Tuning an antibody against a bacterial 4a-hydroxytetrahydrobiopterin dehydratase

The starting design is an antibody Fv set against helices of bacterial 4a-hydroxytetrahydrobiopterin dehydratase. Every structure and binding effect here is computed, not measured.

Target: MQWNEKDKSISKTFEFNSYLDGIDFVNEIANLAEQENHHPDITIGYCKVTITLTTHDAGEITEKDYRLAKLIDDLRG

Starting design: VH: DVKLVESGGGLVKLGGSLKLSCAASGFTSNVLLLSWVRQTPEKRLELVATIYDDGYVLYHPDTMKGRFTISRDNAKNTLYLQMSSLKSEDTALYYCARLKASLGLGFDYWGQGTTLTVSS VL: DVVMTQTPLSLPVSLGDPASISCRSSQSLVLSNGSSRLHWYLQKPGQSPKLLIYKVSERFSGVPDKFSGSGSGTDFTLKISRVEAEDQGVYFCSQALQFPITFGGGTKLEIK

Computed backbone of the complex, before any changes:
């Protein structure tokens, strides 16, 4: 699944076998975000997690967004 | 077969320069994070640098800044470490290693290493 | 930098006996979800390091279940239930909470 680019942001929805697996994923992302000092918007649904990335200071997508997106994909892979 | 193979090590005088290479092969997907890790004669392991697939340097220690430059060429699947102003403390076995987020930023593949010896 | 301290530095063990290796970090490795990025590597004689245990207690692919990891915060332990000749080598702990990733000084395990 690729990241969807829209409205100066990128987003991707990840699906899980259980709600708590999604919560664990969110916590791993939070730790990466703190490490990179770059933080996504995260929406938690039933066994689904949607990640949205943009660079607020720039008002657009930057390389920081793409790099964090790659790290997030690497968590699953 | 997945392989990381280092090369370019040797004997160099104080203040000299050397470029290390690491050839990556057999990976079926993008290799996001690659690192140079060195092992000193005292057997201590030290992270030298880490780089993203797009060339952005994730980590480079201040003490080696200006002397060592990490880079990679994805068309050749090769990681580089350019070293200059070499000091005796740079004598070590230099490993190329892959870092994975799914392993909590653990190193899952290591090469066999290439040796740098800095002599006076 | 996070300093990792291993004890003992040398661990002679009789064949078939259990072994225990301690690793201590200079600061807490606990992440917001209670997990820790504490890993163990084994470097057998003449070989490169290989990942053994990741995230405190997860065995890497192909690692036998005689290896177990535990601990939290600043104190972590690697246990080997029955030591065999092929378990000889230097064991390293490592933290990946923050860069630079740092390693302990190593524990050399030998059959006495």
């Amino acid at each position: 699944m690729q990241w969807n680019e829209k409205d100066k942001s990128i987003s991707k929805t990840f699906e899980f076998n259980s709600y708590l697996d999604g919560i664990d994923f969110v916590n791993e992302i939070a730790n990466l975000a703190e490490q990179e000092n770059h933080h996504p918007d995260i929406t938690i649904g039933y066994c689904k997690v949607t990640i949205t990335l943009t660079t607020h200071d720039a008002g657009e997508i930057t390389e920081k967004d793409y790099r964090l997106a790659k790290l997030i994909d690497d968590l699953r892979g | 077969d997945v392989k990381l193979v280092e090369s370019g090590g040797g004997l160099v005088k104080l203040g000299g320069s050397l470029k290390l290479s690491c050839a990556a092969s057999g990976f079926t997907s993008n290799v996001l994070l690659l690192s140079w890790v060195r092992q000193t004669p005292e057997k201590r392991l030290e992270l030298v640098a880490t780089i993203y697939d797009d060339g952005y340097v994730l980590y480079h220690p201040d003490t080696m800044k200006g002397r060592f430059t990490i880079s990679r060429d994805n068309a050749k699947n090769t990681l580089y470490l350019q070293m200059s102003s070499l000091k005796s403390e740079d004598t070590a076995l230099y490993y190329c290693a892959r870092l994975k987020a799914s392993l909590g930023l653990g190193f899952d593949y290591w090469g066999q290493g290439t040796t740098l010896t800095v002599s006076s | 930098d996070v300093v990792m301290t291993q004890t003992p530095l040398s661990l002679p063990v009789s064949l078939g006996d259990p072994a225990s290796i301690s690793c201590r970090s200079s600061q807490s490795l606990v992440l917001s979800n209670g997990s820790s990025r504490l890993h163990w590597y084994l470097q057998k004689p003449g070989q490169s390091p290989k990942l053994l245990i990741y995230k405190v207690s997860e065995r890497f692919s192909g690692v036998p279940d005689k290896f177990s990891g535990s601990g939290s915060g600043t104190d972590f332990t690697l246990k080997i239930s029955r030591v065999e000749a092929e378990d000889q080598g230097v064991y390293f702990c490592s933290q990946a909470l923050q860069f630079p990733i740092t390693f302990g000084g190593g524990t050399k395990l030998e059959i006495k």

Numbering runs sequentially along each chain. Heavy-chain CDR-H1 and CDR-H2 cover target Arg67, Lys70 and Leu71, while CDR-H3 meets target Asp74, Leu75 and Gly77. The light chain touches target Asn27, Asn31 and Gln35. Each mutant is compared with the parent sequence, the best design so far, and succeeds it only if predicted to be better.

1. If we swap in heavy-chain Y52D/D53T/L105Y and light-chain L31Q, does the binder hold the target any differently? Result: Yes, its predicted hold is far weaker. No reliable pose emerges. The replacements remove Tyr52's ring from target Arg67 and Leu71, and Asp53's salt bridge to target Lys70, but the blame cannot be apportioned.

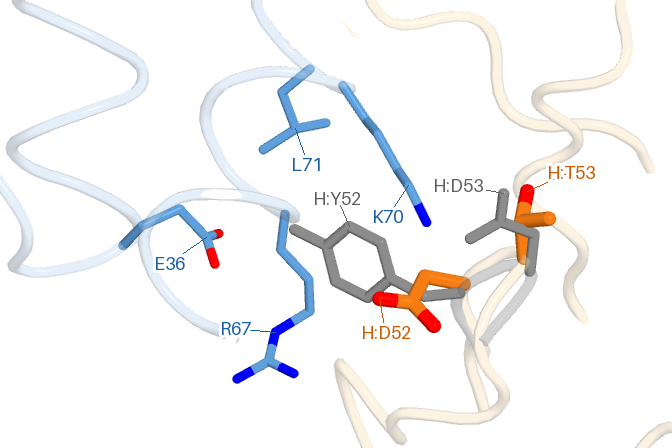
Heavy-chain Y52D/D53T laid onto the parent's pose near target Glu36, Arg67, Lys70 and Leu71, with old side chains gray, new ones orange and target residues blue. Throughout, dashed lines are the polar contacts of just the one model drawn; only those that persist from model to model count as bonds in the text.

2. Verdict on heavy-chain S102R? Result: Predicted to be strongly detrimental. Ser102 in CDR-H3 makes a backbone hydrogen bond with target Asp74 and rests on Leu75. With arginine, the model cannot place the antibody with confidence, and the contacts do not reveal why.

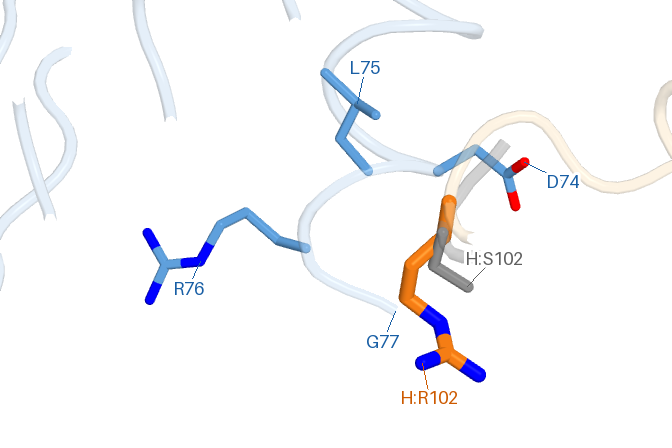
Heavy-chain S102R beside target Asp74, Leu75, Arg76 and Gly77.

3. What happens to binding when the binder carries heavy-chain A101V? Result: Predicted binding stays level. Valine keeps alanine's contacts with target Asp74 and Leu75 and also reaches target Leu32 and Leu71. The extra packing brings no clear gain here, so alanine stays.

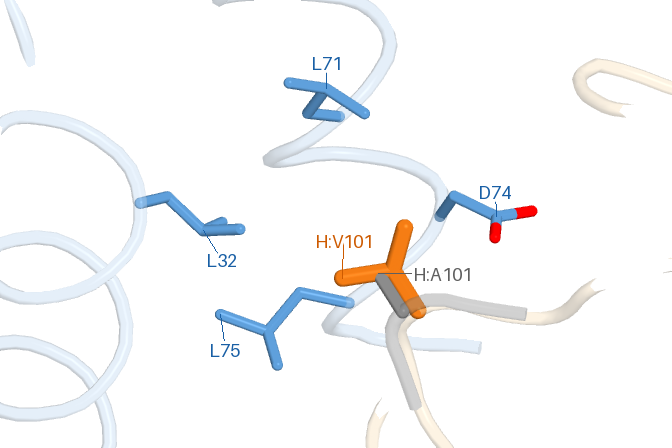
Heavy-chain A101V among target Leu32, Leu71, Asp74 and Leu75.

4. Does light-chain N33D change the binder's hold? Result: Not really; the prediction is much as before. This CDR-L1 position still touches target Asn27 and adds a hydrogen bond to Asn31, while light-chain Lys55 pairs with target Glu28. Heavy-chain Tyr52 loses its bond to target Glu36 and light-chain Phe99 leaves target Gln35, perhaps cancelling the gains.

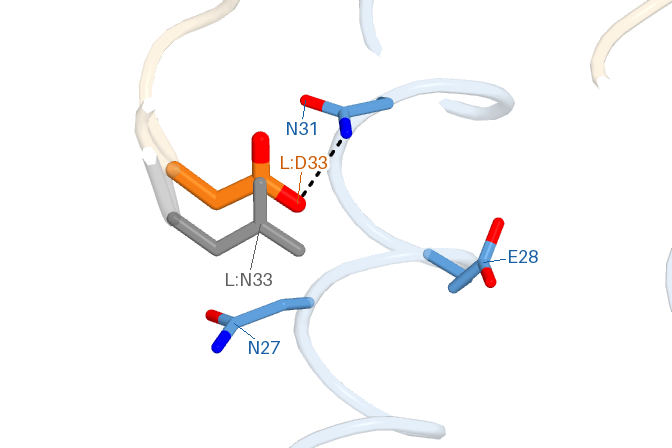
Light-chain N33D near target Asn27, Glu28 and Asn31.

5. Verdict on heavy-chain L105V? Result: Strongly detrimental in the model, with no dependable pose. Leu105 only grazes target Gln35, so direct contact hardly explains this. A shorter, beta-branched side chain may support CDR-H3 less well.

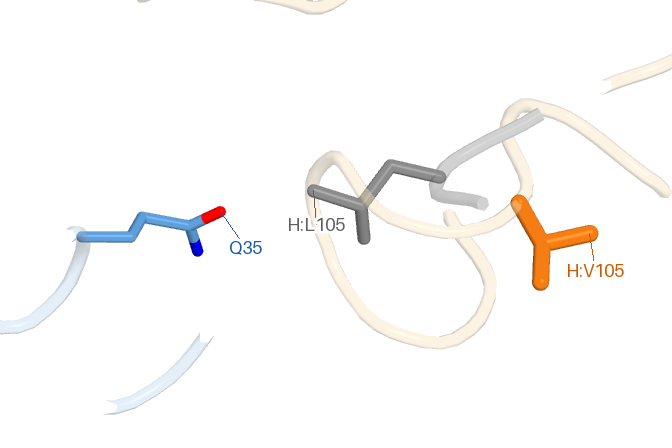
Heavy-chain L105V near target Gln35.

6. What happens with heavy-chain K100R/S102R/L105F plus light-chain E58N? Result: Predicted binding improves, and this mutant becomes the parent sequence. Arg100 keeps lysine's salt bridge to target Asp74, Arg102 hydrogen-bonds to the backbone of target Gly77, and Phe105 packs against target Leu32, Gln35 and Leu71. Light-chain position 58 makes no lasting contact in either form. The ring's fit against leucines is a plausible contributor, but no replacement can claim the credit. S102R, damaging alone, evidently depends on its company.

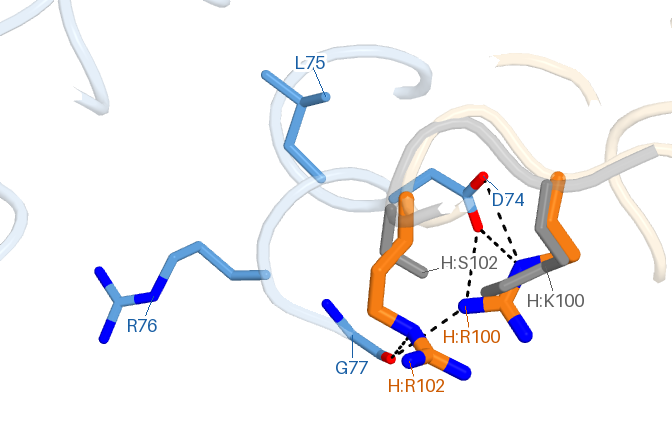
Heavy-chain S102R/K100R beside target Asp74, Leu75, Arg76 and Gly77.

7. If we swap in light-chain R37F, does the hold change? Result: Yes, it is predicted to loosen. Arg37 hydrogen-bonds to target Gln35, whereas phenylalanine merely leans on target Asn31. The backbone of light-chain Leu97 picks up Gln35, but light-chain Ser32 and Asn33 lose their bonds to Asn31. This amide-rich patch seems to prefer polar partners.

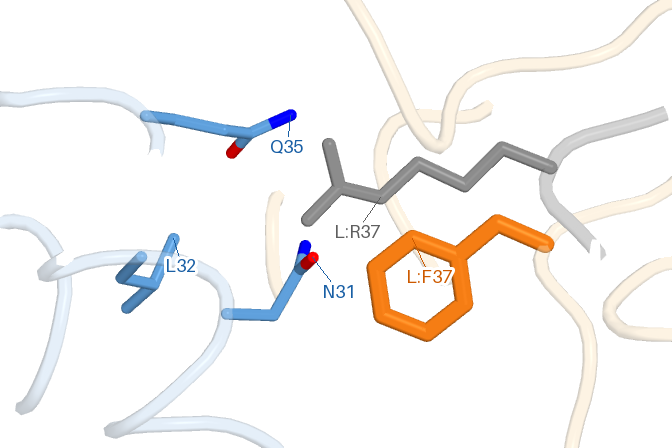
Light-chain R37F near target Asn31, Leu32 and Gln35.

8. Verdict on heavy-chain D53S? Result: Expected to be strongly detrimental. Asp53 in CDR-H2 forms a salt bridge with target Lys70, which neutral serine cannot reproduce. No convincing pose remains, as in the mutant carrying threonine here, suggesting that the charge anchors the loop.

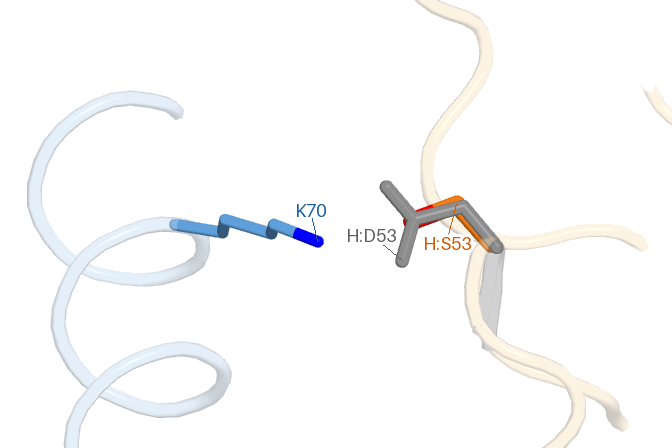
Heavy-chain D53S laid onto the parent's pose beside target Lys70.

9. What happens with heavy-chain L32I/D54H/Y56E plus light-chain R37K? Result: Predicted binding deteriorates. Ile32 shifts from target Lys70 and Leu71 toward Asp73, keeping Asp74. His54 removes an acid near target Glu63 and touches Lys70, but Glu56 puts another acid near Glu63 while pairing with Arg67. Light-chain Lys37 preserves the bond to target Gln35. Lost hydrophobic packing or the relocated repulsion could be responsible.

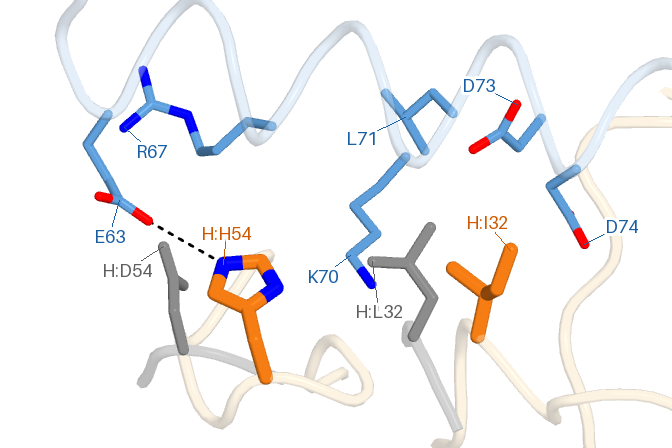
Heavy-chain L32I/D54H with target Glu63, Arg67, Lys70, Leu71, Asp73 and Asp74.

10. Does heavy-chain L58Y change the binder's hold? Result: Yes, it is predicted to hold better, and Tyr58 is carried forward. Leucine at this CDR-H2 position has no lasting target contact. Tyrosine packs on target Glu36 and hydrogen-bonds to Gln35 and Glu36, so its reach and hydroxyl probably explain the gain.

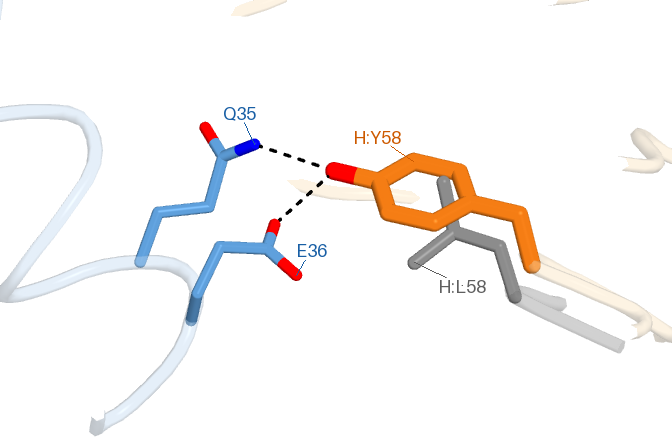
Heavy-chain L58Y beside target Gln35 and Glu36.

11. Verdict on heavy-chain L32M/Y58H/R102Y plus light-chain L31A? Result: Predicted to be strongly detrimental. His58 gives up tyrosine's bonds to target Gln35 and Glu36, and Met32 loses target Asp74. Tyr102 lies along target Asp74, Leu75 and Gly77 but drops arginine's bond to the Arg76 backbone. Light-chain Ala31 still touches target Asn31. Losing Tyr58 is a likely factor, though it is not isolated here.

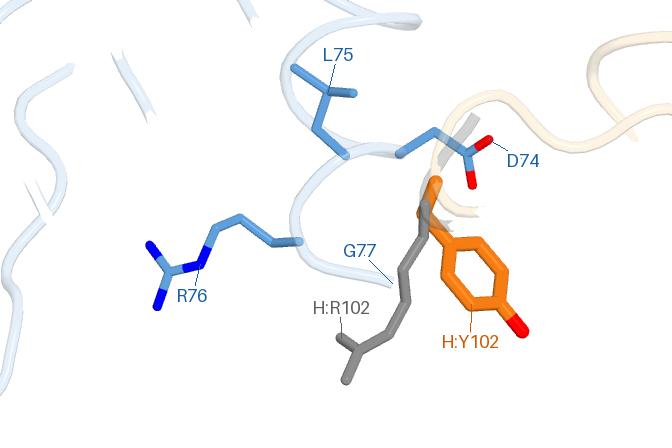
Heavy-chain R102Y beside target Asp74, Leu75, Arg76 and Gly77.

12. What happens when the binder carries heavy-chain L33Y? Result: Predicted binding deteriorates sharply. Leu33 in CDR-H1 just brushes target Leu71, while tyrosine packs on it and bonds to target Glu36. However, heavy-chain Tyr58, Arg100 and Ala101 lose hydrogen bonds to target Gln35, Gly77 and Asp74, respectively. The bulky ring may win its contacts by displacing its neighbours.

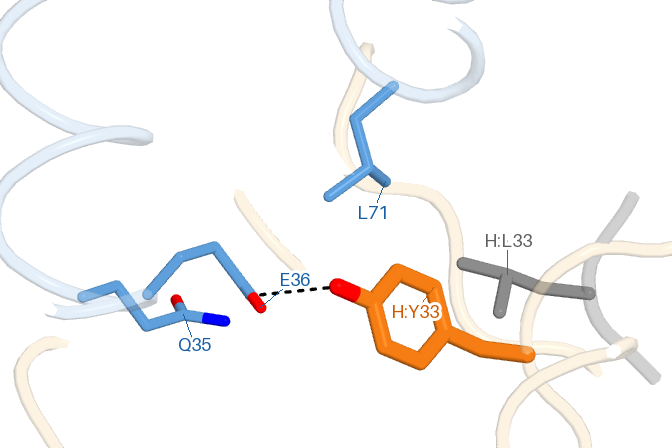
Heavy-chain L33Y near target Gln35, Glu36 and Leu71.

13. If we swap in heavy-chain R102H, does the hold change? Result: Not really; it is computed to be about the same, so arginine stays. Histidine keeps the backbone bond with target Asp74 and the packing on Leu75, trading a bond to the Arg76 backbone for contact with Gly77. Arginine's particular chemistry appears dispensable.

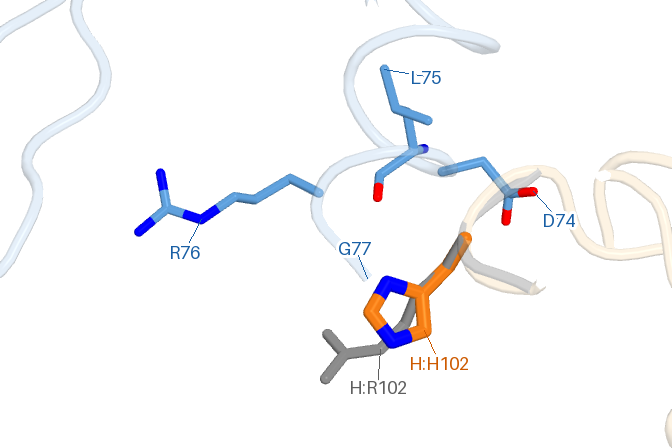
Heavy-chain R102H beside target Asp74, Leu75, Arg76 and Gly77.

14. Verdict on light-chain L31H? Result: Strongly detrimental in the prediction. Leu31 in CDR-L1 sits against target Asn31, and with histidine no trustworthy pose is found. A rigid, polar ring may fit poorly here, though the contacts cannot confirm it.

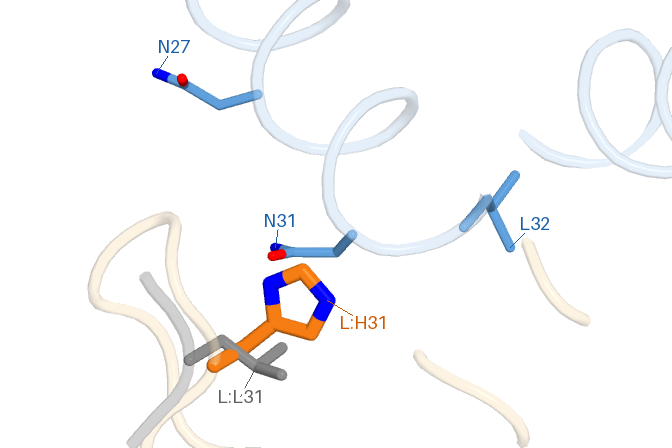
Light-chain L31H laid onto the parent's pose near target Asn27, Asn31 and Leu32.

15. What happens when the current parent sequence carries heavy-chain A101V? Result: Predicted binding improves, and valine is kept. Alanine now touches only target Asp74. Valine retains that backbone bond and adds packing on target Leu32, Leu71 and Leu75. The same replacement was neutral earlier, when alanine still reached Leu75, so there may now be more of a gap to fill.

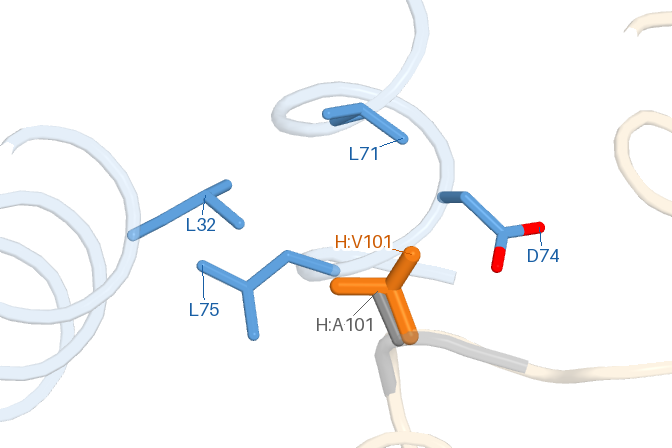
Heavy-chain A101V among target Leu32, Leu71, Asp74 and Leu75.

16. Does heavy-chain Y52I/Y56F/V101A/R102S change the hold? Result: Yes, the modelled hold weakens. Ala101 retreats from target Leu32 and Leu71, and Ile52 loses tyrosine's contact with target Lys70. Phe56 and Ser102 keep their contacts with target Arg67 and Leu75, respectively. Undoing the valine gain probably contributes, though the other replacements may too.

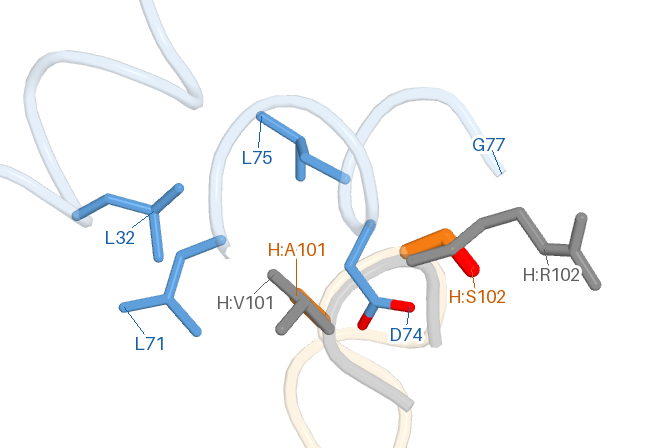
Heavy-chain V101A/R102S with target Leu32, Leu71, Asp74, Leu75 and Gly77.

17. Verdict on heavy-chain Y58I? Result: Predicted to be detrimental. Tyr58 bonds to target Gln35 and Glu36 and by now also packs on Leu71. Isoleucine, like leucine and histidine before it, makes no lasting contact, which supports the need for a long side chain with a polar tip.

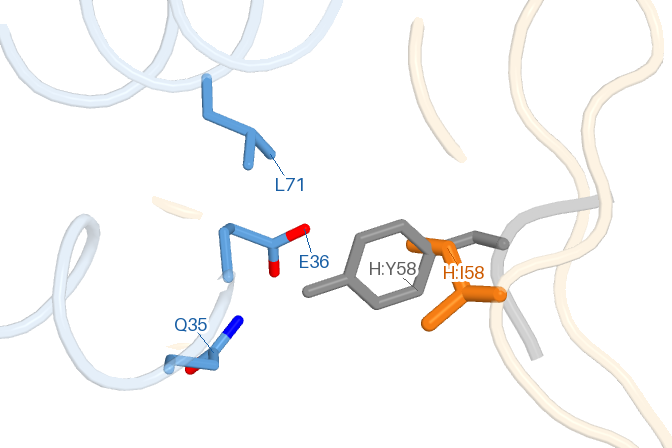
Heavy-chain Y58I near target Gln35, Glu36 and Leu71.

The best design is mutant 15, predicted to bind far better than the start. It carries heavy-chain L58Y/K100R/A101V/S102R/L105F and light-chain E58N.

Final design: VH: DVKLVESGGGLVKLGGSLKLSCAASGFTSNVLLLSWVRQTPEKRLELVATIYDDGYVYYHPDTMKGRFTISRDNAKNTLYLQMSSLKSEDTALYYCARLRVRLGFGFDYWGQGTTLTVSS VL: DVVMTQTPLSLPVSLGDPASISCRSSQSLVLSNGSSRLHWYLQKPGQSPKLLIYKVSNRFSGVPDKFSGSGSGTDFTLKISRVEAEDQGVYFCSQALQFPITFGGGTKLEIK

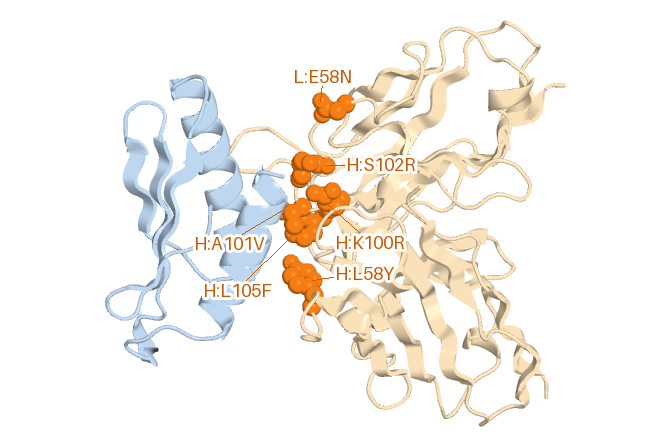
The whole final complex, with the target pale blue, the binder pale orange and side chains that differ from the start as orange spheres.

What does this target want? The predictions favor hydrophobic packing on target Leu32, Leu71 and Leu75, supplied by heavy-chain Val101 and Phe105 with help from heavy-chain Leu32 and Tyr52. Around that patch, they favor an acid at heavy-chain 53 for target Lys70 and tyrosine at heavy-chain 58 for target Gln35 and Glu36. Heavy-chain 100 stays basic throughout, facing target Asp74, while 102 accepts arginine or histidine in the improved loop. On the light chain, the models favor leucine at 31 and hydrogen-bonding side chains at 32, 33 and 37, facing target Asn31 and Gln35.

The predictions argue against neutralizing heavy-chain Asp53, shortening heavy-chain 58 or 105, and the rings tried at heavy-chain 33 and light-chain 31 and 37. They also favor judging each CDR-H3 replacement in context, since its effect can change with the surrounding sequence.